Substitutions in a minibinder against a Palleronia MarR family protein

A methionine sits in the middle of the site, flanked along its helix by leucines and glutamates. It belongs to the target, a MarR family protein from Palleronia, possibly just one domain of it. No binder here has been made or tested; all structures and binding effects are computed.

Target sequence: MTDTAGLAELAELRVALHEMEGSLGLHDMTRNERDVLCAFQYAGAEKGPVSSEAAKSSDLLSSVSHATFHRSLRSLLEKGYVQLAPDHRAKHYVIPSEASPCAR

Starting binder: QEEEEEELSAAEKARRRKQLKKFQKYYDKLSRYLNSKPGAGSSEFKEYFNYFQFLFERFLRLVKQ

The predicted pose of the binder on its target:
């Protein structure tokens, strides 16, 4: 009877994410890097600039230290999975539409 | 155009279609869970599901090319 917030469904979603990432060639992310990327996506980084503070407020990152967050974000920047926003405001990032390793 | 390339593309197309069916089953099941009642899904689930949808849209564009 416990409403465990859909633990079975969450587990299935994690499996689906792992398989989808593999199909898109996203093999090299750590858990923290994935959670940071997910937080940016959820905040709307594929549609427009998102501040690092907005992304850091994600429930996925509630137990992630400030240092670990920024280390993970730097790694995502180096990999090209996020980019500094074109308006060059510090601490704002976008997910490029072609961060996929599946080039034509 | 190159029909020999289409034979290789046909094999890859079959693999992509199989993956598409699998990912679509995941999407349908998880989406149905979210729509099963107004409070379904934790905030963490919703954030991961949104990310899954984002990846799925990219996969669909890849398959449709």

The 65-residue binder meets the site with two helices and is the initial lead. Substitutions are always in the binder, and the residues they touch are the target's. They come in groups, so no outcome can be pinned on just one.

F23Y/F45K/L55P changes Phe23 and Leu55, both against the target's Met20, and Phe45, against Leu10 and Leu13. Predicted binding is greatly weakened relative to the current lead. No reliable complex emerges. Proline may disrupt the second helix, and lysine brings charge to a greasy patch.

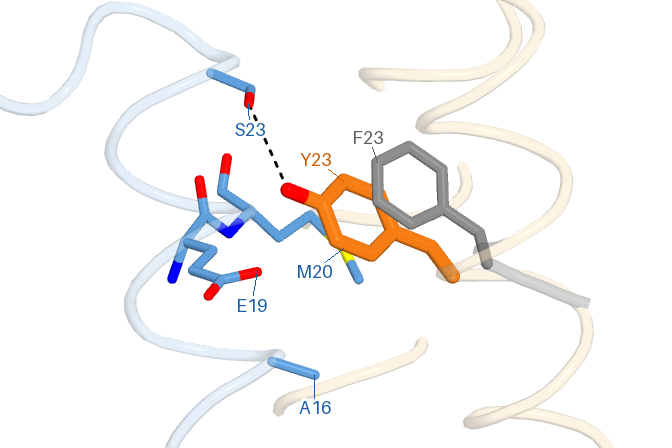
F23Y near target Glu19, Met20 and Ser23, with the old side chain gray, the new one orange and target residues blue. Dashes in these pictures mark polar contacts in a single prediction; only those that persist from model to model count as bonds in the text.

L30R/R58V/F59Y replaces Leu30 on Glu9 and Leu13, Arg58 bonded to the Pro96 and Ser97 backbone, and Phe59 on Met20, Ser23 and Leu24. The prediction is probably a worse binder. Arg30 forms salt bridges with Glu9 and Glu12 but leaves Leu13, Val58 trades the backbone bonds for Leu24, and Tyr59 leaves Met20. The added salt bridges apparently cannot repay those losses.

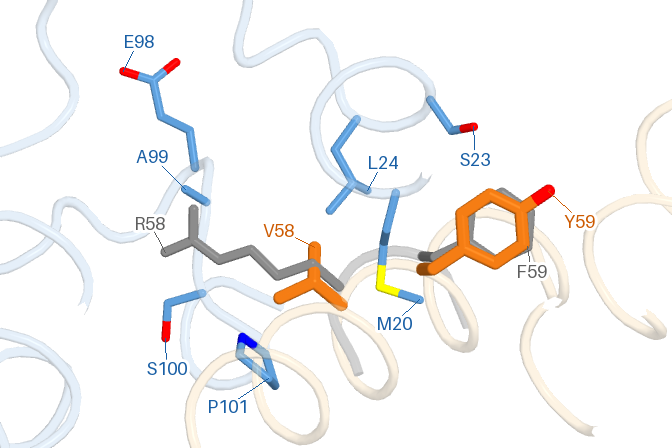
R58V/F59Y with target Met20, Ser23, Leu24 and Glu98 to Pro101.

F54T/F56I/Q65Y alters Phe54, resting on Gln41, Glu46 and Ile95, Phe56 on Met20, and Gln65, which has no steady partner. With these applied, binding is expected to go down. Ile56 keeps Met20 and Tyr65 stays free. Thr54 hydrogen-bonds to Gln41 but seems too short to cover Glu46 and Ile95.

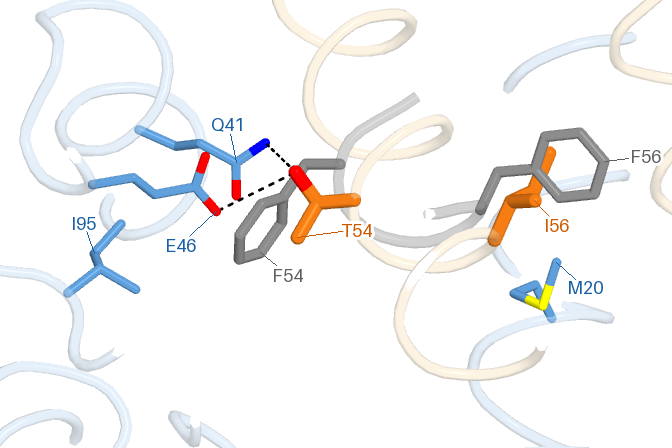
F54T/F56I with target Met20, Gln41, Glu46 and Ile95.

F45Y/Y48F/F52Y moves hydroxyls among three rings lying on Leu13; that of Tyr48 bonds to Arg14 and Asp35. The computed call is weakened binding. Tyr45 packs as before, Phe48 loses both bonds, and Tyr52 slips off Leu13. Position 48 may need a polar tip for its charged neighbors.

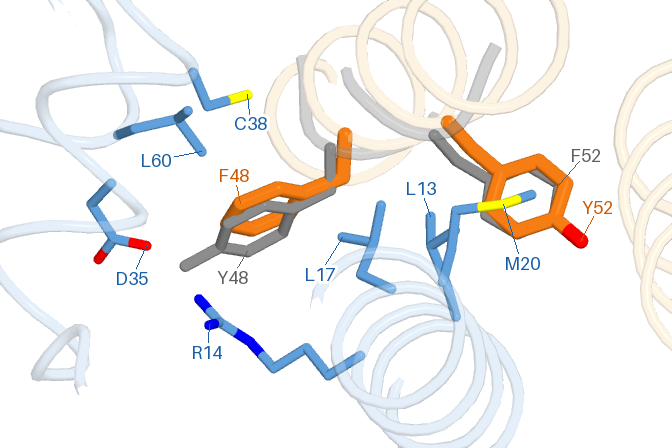
Y48F/F52Y with target Leu13, Arg14, Leu17, Met20 and Asp35.

E44R/E47D/F59L changes Glu44 on Leu60, Phe59 on Met20, and Glu47, which lies on Tyr42 and Leu60 and hydrogen-bonds to Ser58 and the Asp59 backbone. This candidate models as probably a far worse binder. Arg44 shifts to Leu10, Asp47 loses the bonds, and Leu59 holds only Leu24. Shorter side chains likely leave the surface less well covered.

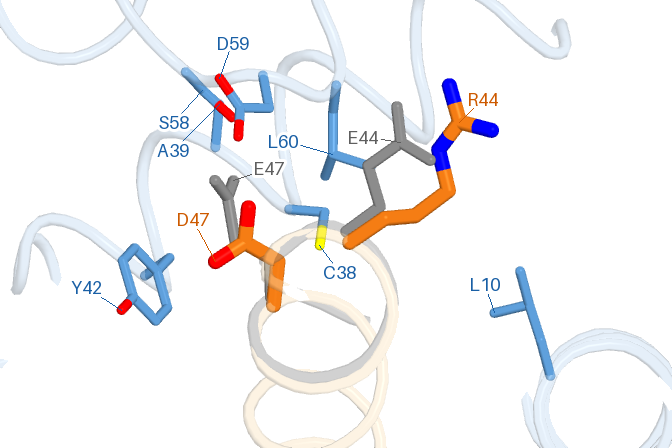
E47D/E44R with target Leu10, Tyr42, Ser58, Asp59 and Leu60.

E47L/F52M/F54Q replaces Glu47 beside Ser58, Phe52 on Leu13, Ala16, Leu17 and Met20, and Phe54 on Ile95. Binding is predicted to go down sharply. Leu47 keeps Tyr42 and Leu60 without hydrogen bonds, Met52 misses Ala16, and Gln54 retains only Gln41. Flexible chains may be poor stand-ins for the flat rings.

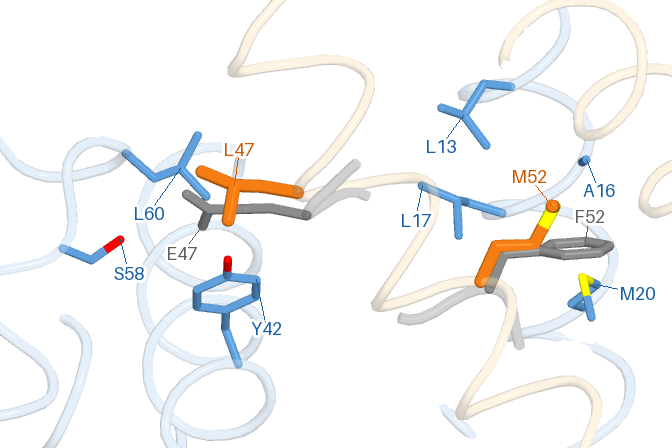
E47L/F52M with target Leu13, Ala16, Leu17, Met20, Tyr42 and Leu60.

F23W/S42R/F52M alters Phe23 and Phe52, both on Met20, and Ser42, a loop residue without steady contact. Modelled binding is much weaker than the current lead's. Trp23 keeps the old contacts and Arg42 grazes Asp3 and Leu10. Met52 loses Leu13 and Ala16, and the binder's Phe49 and Phe59 also lose packing, suggesting a loosened hydrophobic center.

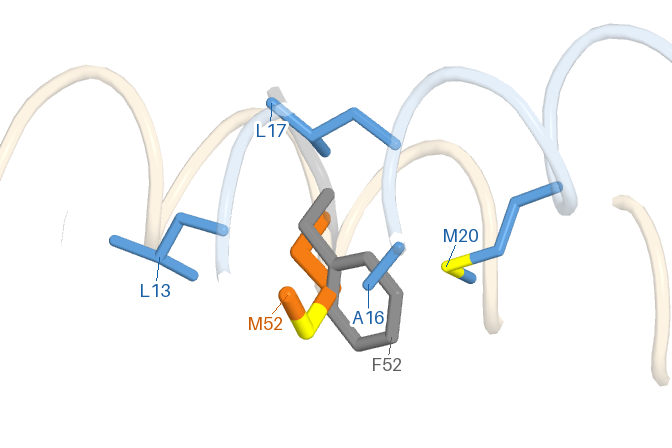
F52M with target Leu13, Ala16, Leu17 and Met20.

L30R/S42W/E47Q changes Leu30 on Leu13, the free Ser42, and Glu47 by Ser58 and Asp59. The result is probably a far worse binder, as computed. Gln47 keeps the Ser58 bond but not the one to Asp59, and Trp42 only brushes Met1. Arg30 again pairs with Glu9 and Glu12, while the binder's Lys29 stops packing on Glu12. Uncovering Leu13 may be part of the cost.

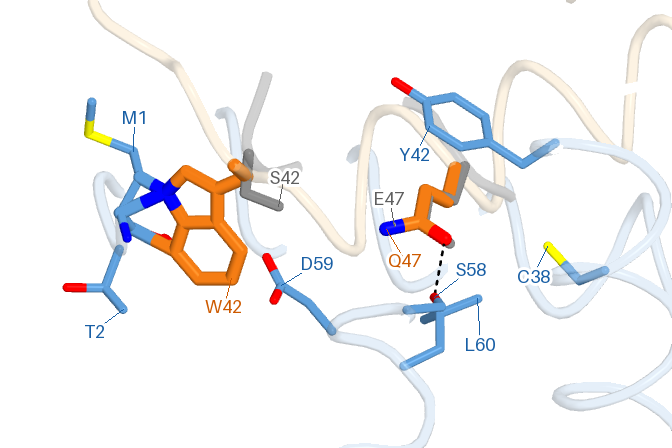
E47Q/S42W with target Met1, Tyr42, Ser58, Asp59 and Leu60.

Y26F/K29V/F52Y replaces Tyr26 on Glu12 and Ala16, Lys29 in a salt bridge with Glu12, and Phe52 on Leu13 through Met20. If they are applied, predicted binding falls. Phe26 adds Leu13 and Tyr52 keeps its partners, but Val29 has none. The lost salt bridge plausibly contributes, as may thinner packing nearby.

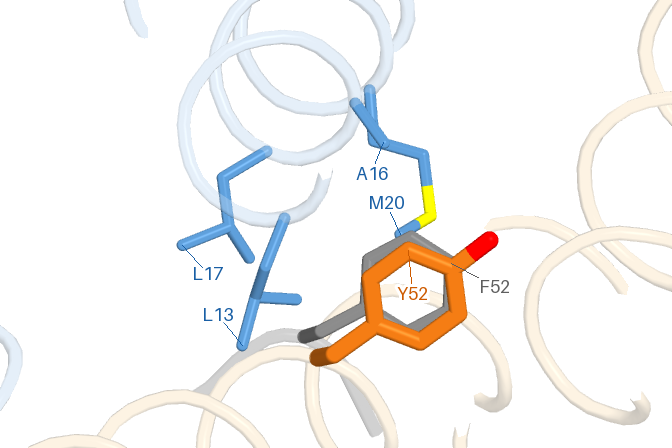
F52Y with target Leu13, Ala16, Leu17 and Met20.

F23Y/N50S/E57R changes Phe23 on Glu19, Met20 and Ser23, Asn50 on Gln41 and Tyr42, and the unpaired Glu57. Predicted binding is about unchanged, and the current lead stays. Tyr23 adds hydrogen bonds to Ser23 and the Glu19 backbone, Ser50 preserves its contacts, and Arg57 pairs with Glu46. The binder's Phe59 leaves Met20, perhaps offsetting the gains.

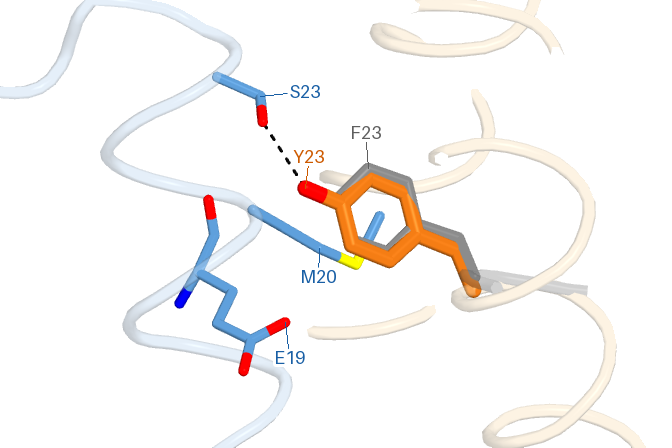
F23Y with target Glu19, Met20 and Ser23.

L30N/E44R/F59D alters three residues that touch leucines: Leu30 on Leu13, Glu44 on Leu60 and Phe59 on Leu24. The model suggests a far worse binder. Arg44 bonds to Ser62 and the Asp59 backbone, but Asn30 loses steady contact. The binder's new Asp59 bonds to Ser23 and abandons Met20. Polar groups likely suit these hydrophobic spots poorly.

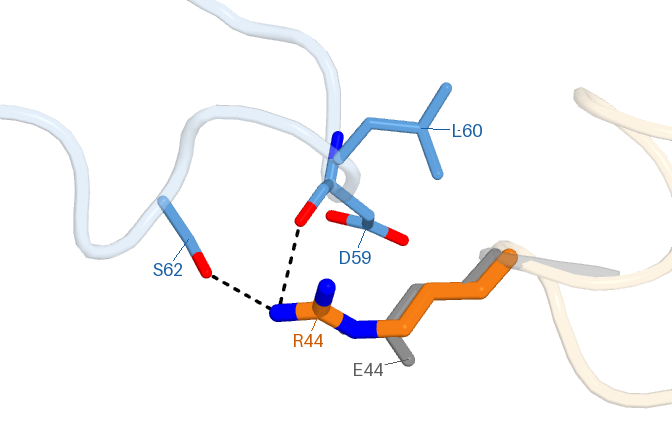
E44R with target Asp59, Leu60 and Ser62.

K46Y/L55I/R58W replaces Lys46, which grazes Tyr42, Leu55 on Met20 and Leu24, and Arg58 on the Pro96 and Ser97 backbone. Binding is expected to go down. Tyr46 remains marginal, and Ile55 shifts from Leu24 toward Leu17 and Glu21. Trp58 packs broadly, on Leu24, Leu26 and Ala99 to Pro101, which apparently does not make up for the lost backbone bonds.

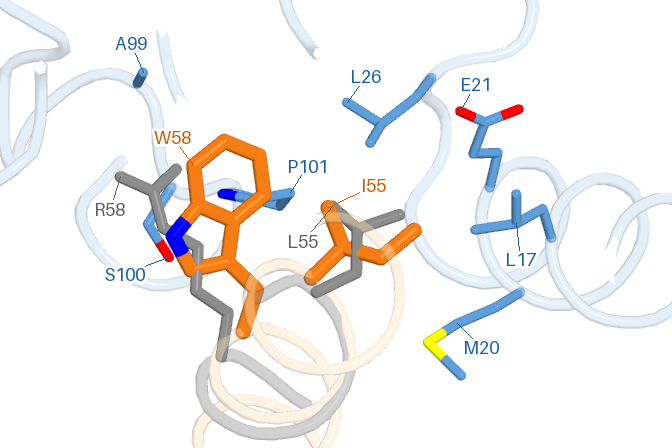
R58W/L55I with target Leu17, Met20, Glu21, Leu26 and Ala99 to Pro101.

E47I/Y48R/L55W changes Glu47, bonded to Ser58 but near the like charge of Asp59, Tyr48, bonded to Arg14 and Asp35, and Leu55 on Met20 and Leu24. Predicted binding is improved, and this becomes the current lead. Ile47 packs on Tyr42 and Leu60, Arg48 forms a salt bridge with Asp35 despite nearby Arg14, and Trp55 extends to Leu26. Better charge matching and wider packing may both help, though removing the charge at 47 did not rescue earlier candidates.

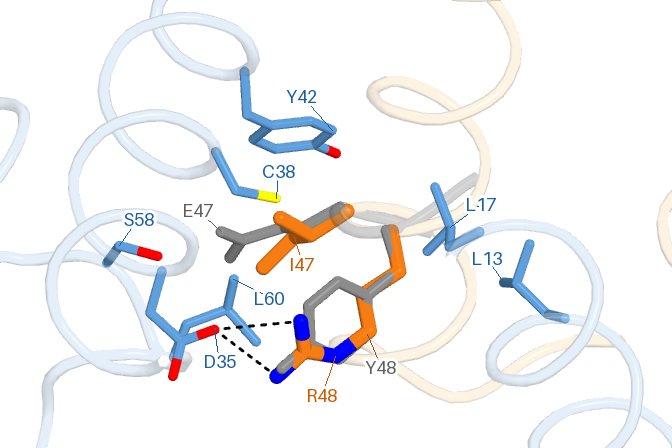
Y48R/E47I with target Leu13, Leu17, Asp35, Tyr42 and Leu60.

K22L/F45W/N50S alters Lys22, paired with Glu19, Phe45 on Glu9, Leu10 and Leu13, and Asn50 on Gln41. It is probably a worse binder in the model. Trp45 adds a bond to the Glu9 backbone and Ser50 keeps its contacts. Leu22 hardly reaches Glu19, and the binder's Tyr26 loses its bond there too, so leaving that acid unpartnered is a likely cost.

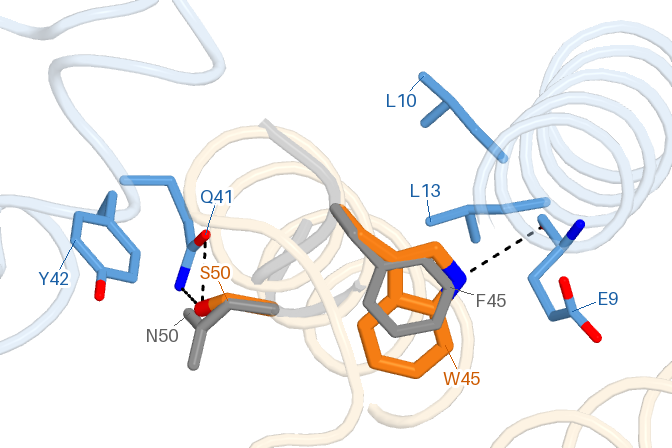
F45W/N50S with target Glu9, Leu10, Leu13, Gln41 and Tyr42.

K29Q/E44D/I47E replaces Lys29, paired with Glu12, Glu44, now paired with Arg14, and Ile47 on Tyr42 and Leu60. Applied together, they are predicted to send binding far down. Gln29 and Asp44 only skim the target, while Glu47 regains Ser58 but again sits near Asp59. Broken salt bridges and renewed repulsion could explain the drop.

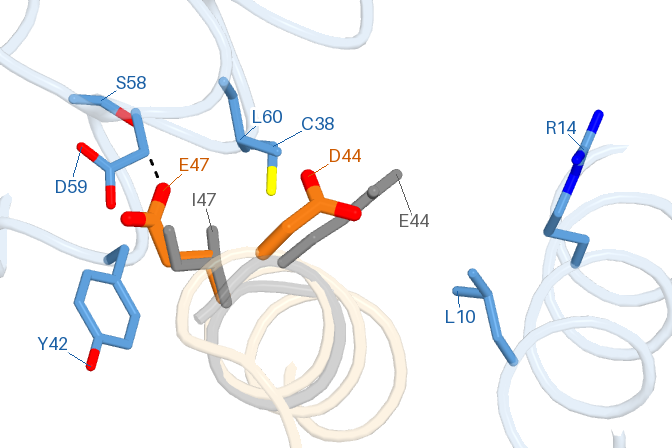
I47E/E44D with target Leu10, Arg14, Tyr42, Ser58, Asp59 and Leu60.

F23Y/E44K/F59R changes Phe23 and Phe59, both on Met20 and Ser23, and Glu44, paired with Arg14. The computed call is greatly weakened binding. The model finds no dependable placement. Lys44 would face a like charge and Arg59 a hydrophobic patch, likelier causes than Tyr23, which appeared in a neutral candidate.

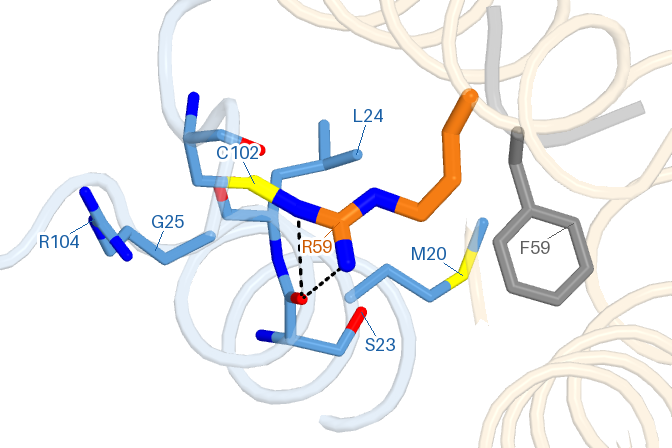
F59R with target Met20, Ser23, Leu24, Cys102 and Arg104.

Q1N/Q19N/F56L alters the free Gln1, Gln19, bonded to Ser23, and Phe56 on Met20. The prediction is probably a better binder, and it becomes the current lead. Asn1 stays free, Asn19 just brushes Ser23, and Leu56 keeps Met20. The binder's Arg58 gains a bond to the Glu98 backbone, but the contacts do not clearly explain the gain.

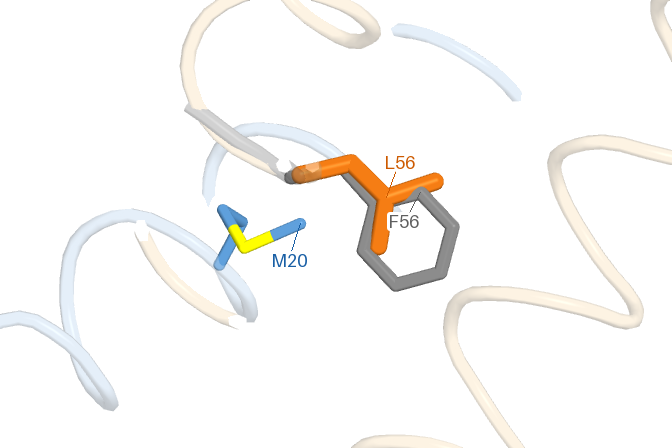
F56L with target Met20.

A40L/N50S/F54S replaces Ala40, without steady contact, Asn50 on Gln41 and Tyr42, and Phe54 on Gln41, Glu46 and Ile95. Binding is expected to go down steeply. No trustworthy complex results. Since Ser50 kept its contacts before, the missing ring at 54 is the likelier cause.

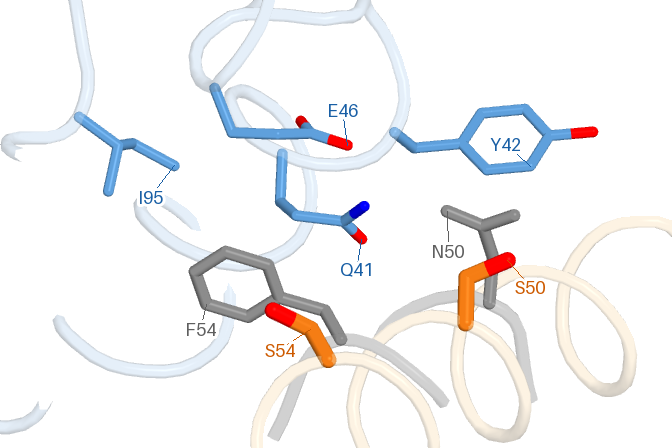
F54S/N50S laid onto the earlier design's pose, with target Gln41, Tyr42, Glu46 and Ile95.

The best design carries Q1N/Q19N/E47I/Y48R/L55W/F56L. It is predicted to bind better than the start, with a confidently modelled interface.

Best binder: NEEEEEELSAAEKARRRKNLKKFQKYYDKLSRYLNSKPGAGSSEFKIRFNYFQFWLERFLRLVKQ

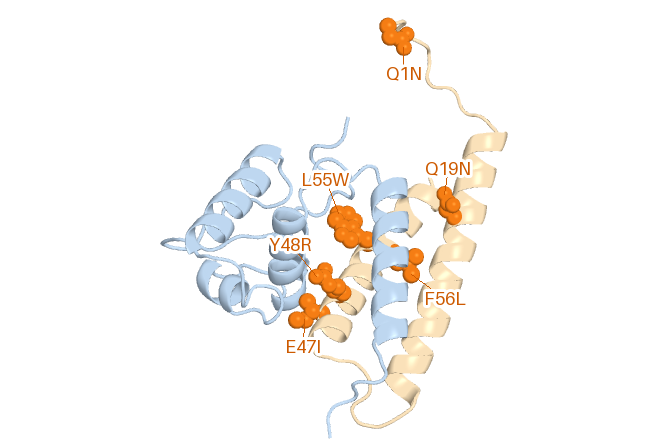
The whole final complex, target pale blue and binder pale orange, with side chains that differ from the start as orange spheres.

The predictions favor hydrophobic cover along the target's Leu10, Leu13, Leu17, Met20 and Leu24: leucine at binder position 30, phenylalanine at 45, 52 and 59, an aromatic ring at 23, tryptophan at 55, and leucine sufficing at 56. On the other flank, they favor the binder's Phe54 over Gln41 and Ile95, its Tyr51 over Leu37 and Cys38, and its Ile47 over Tyr42 and Leu60.

Around that core, they favor matched charges: the binder's Lys22, Lys29, Glu44 and Arg48 opposite the target's Glu19, Glu12, Arg14 and Asp35, with Arg58 bonding to the backbone around Pro96 to Glu98. They weigh against shrinking the rings at 52 and 54, putting charge at 30, 45 or 59, placing proline in the second helix, and giving up those salt bridges. Extra hydrogen bonds alone do not reliably raise predicted binding.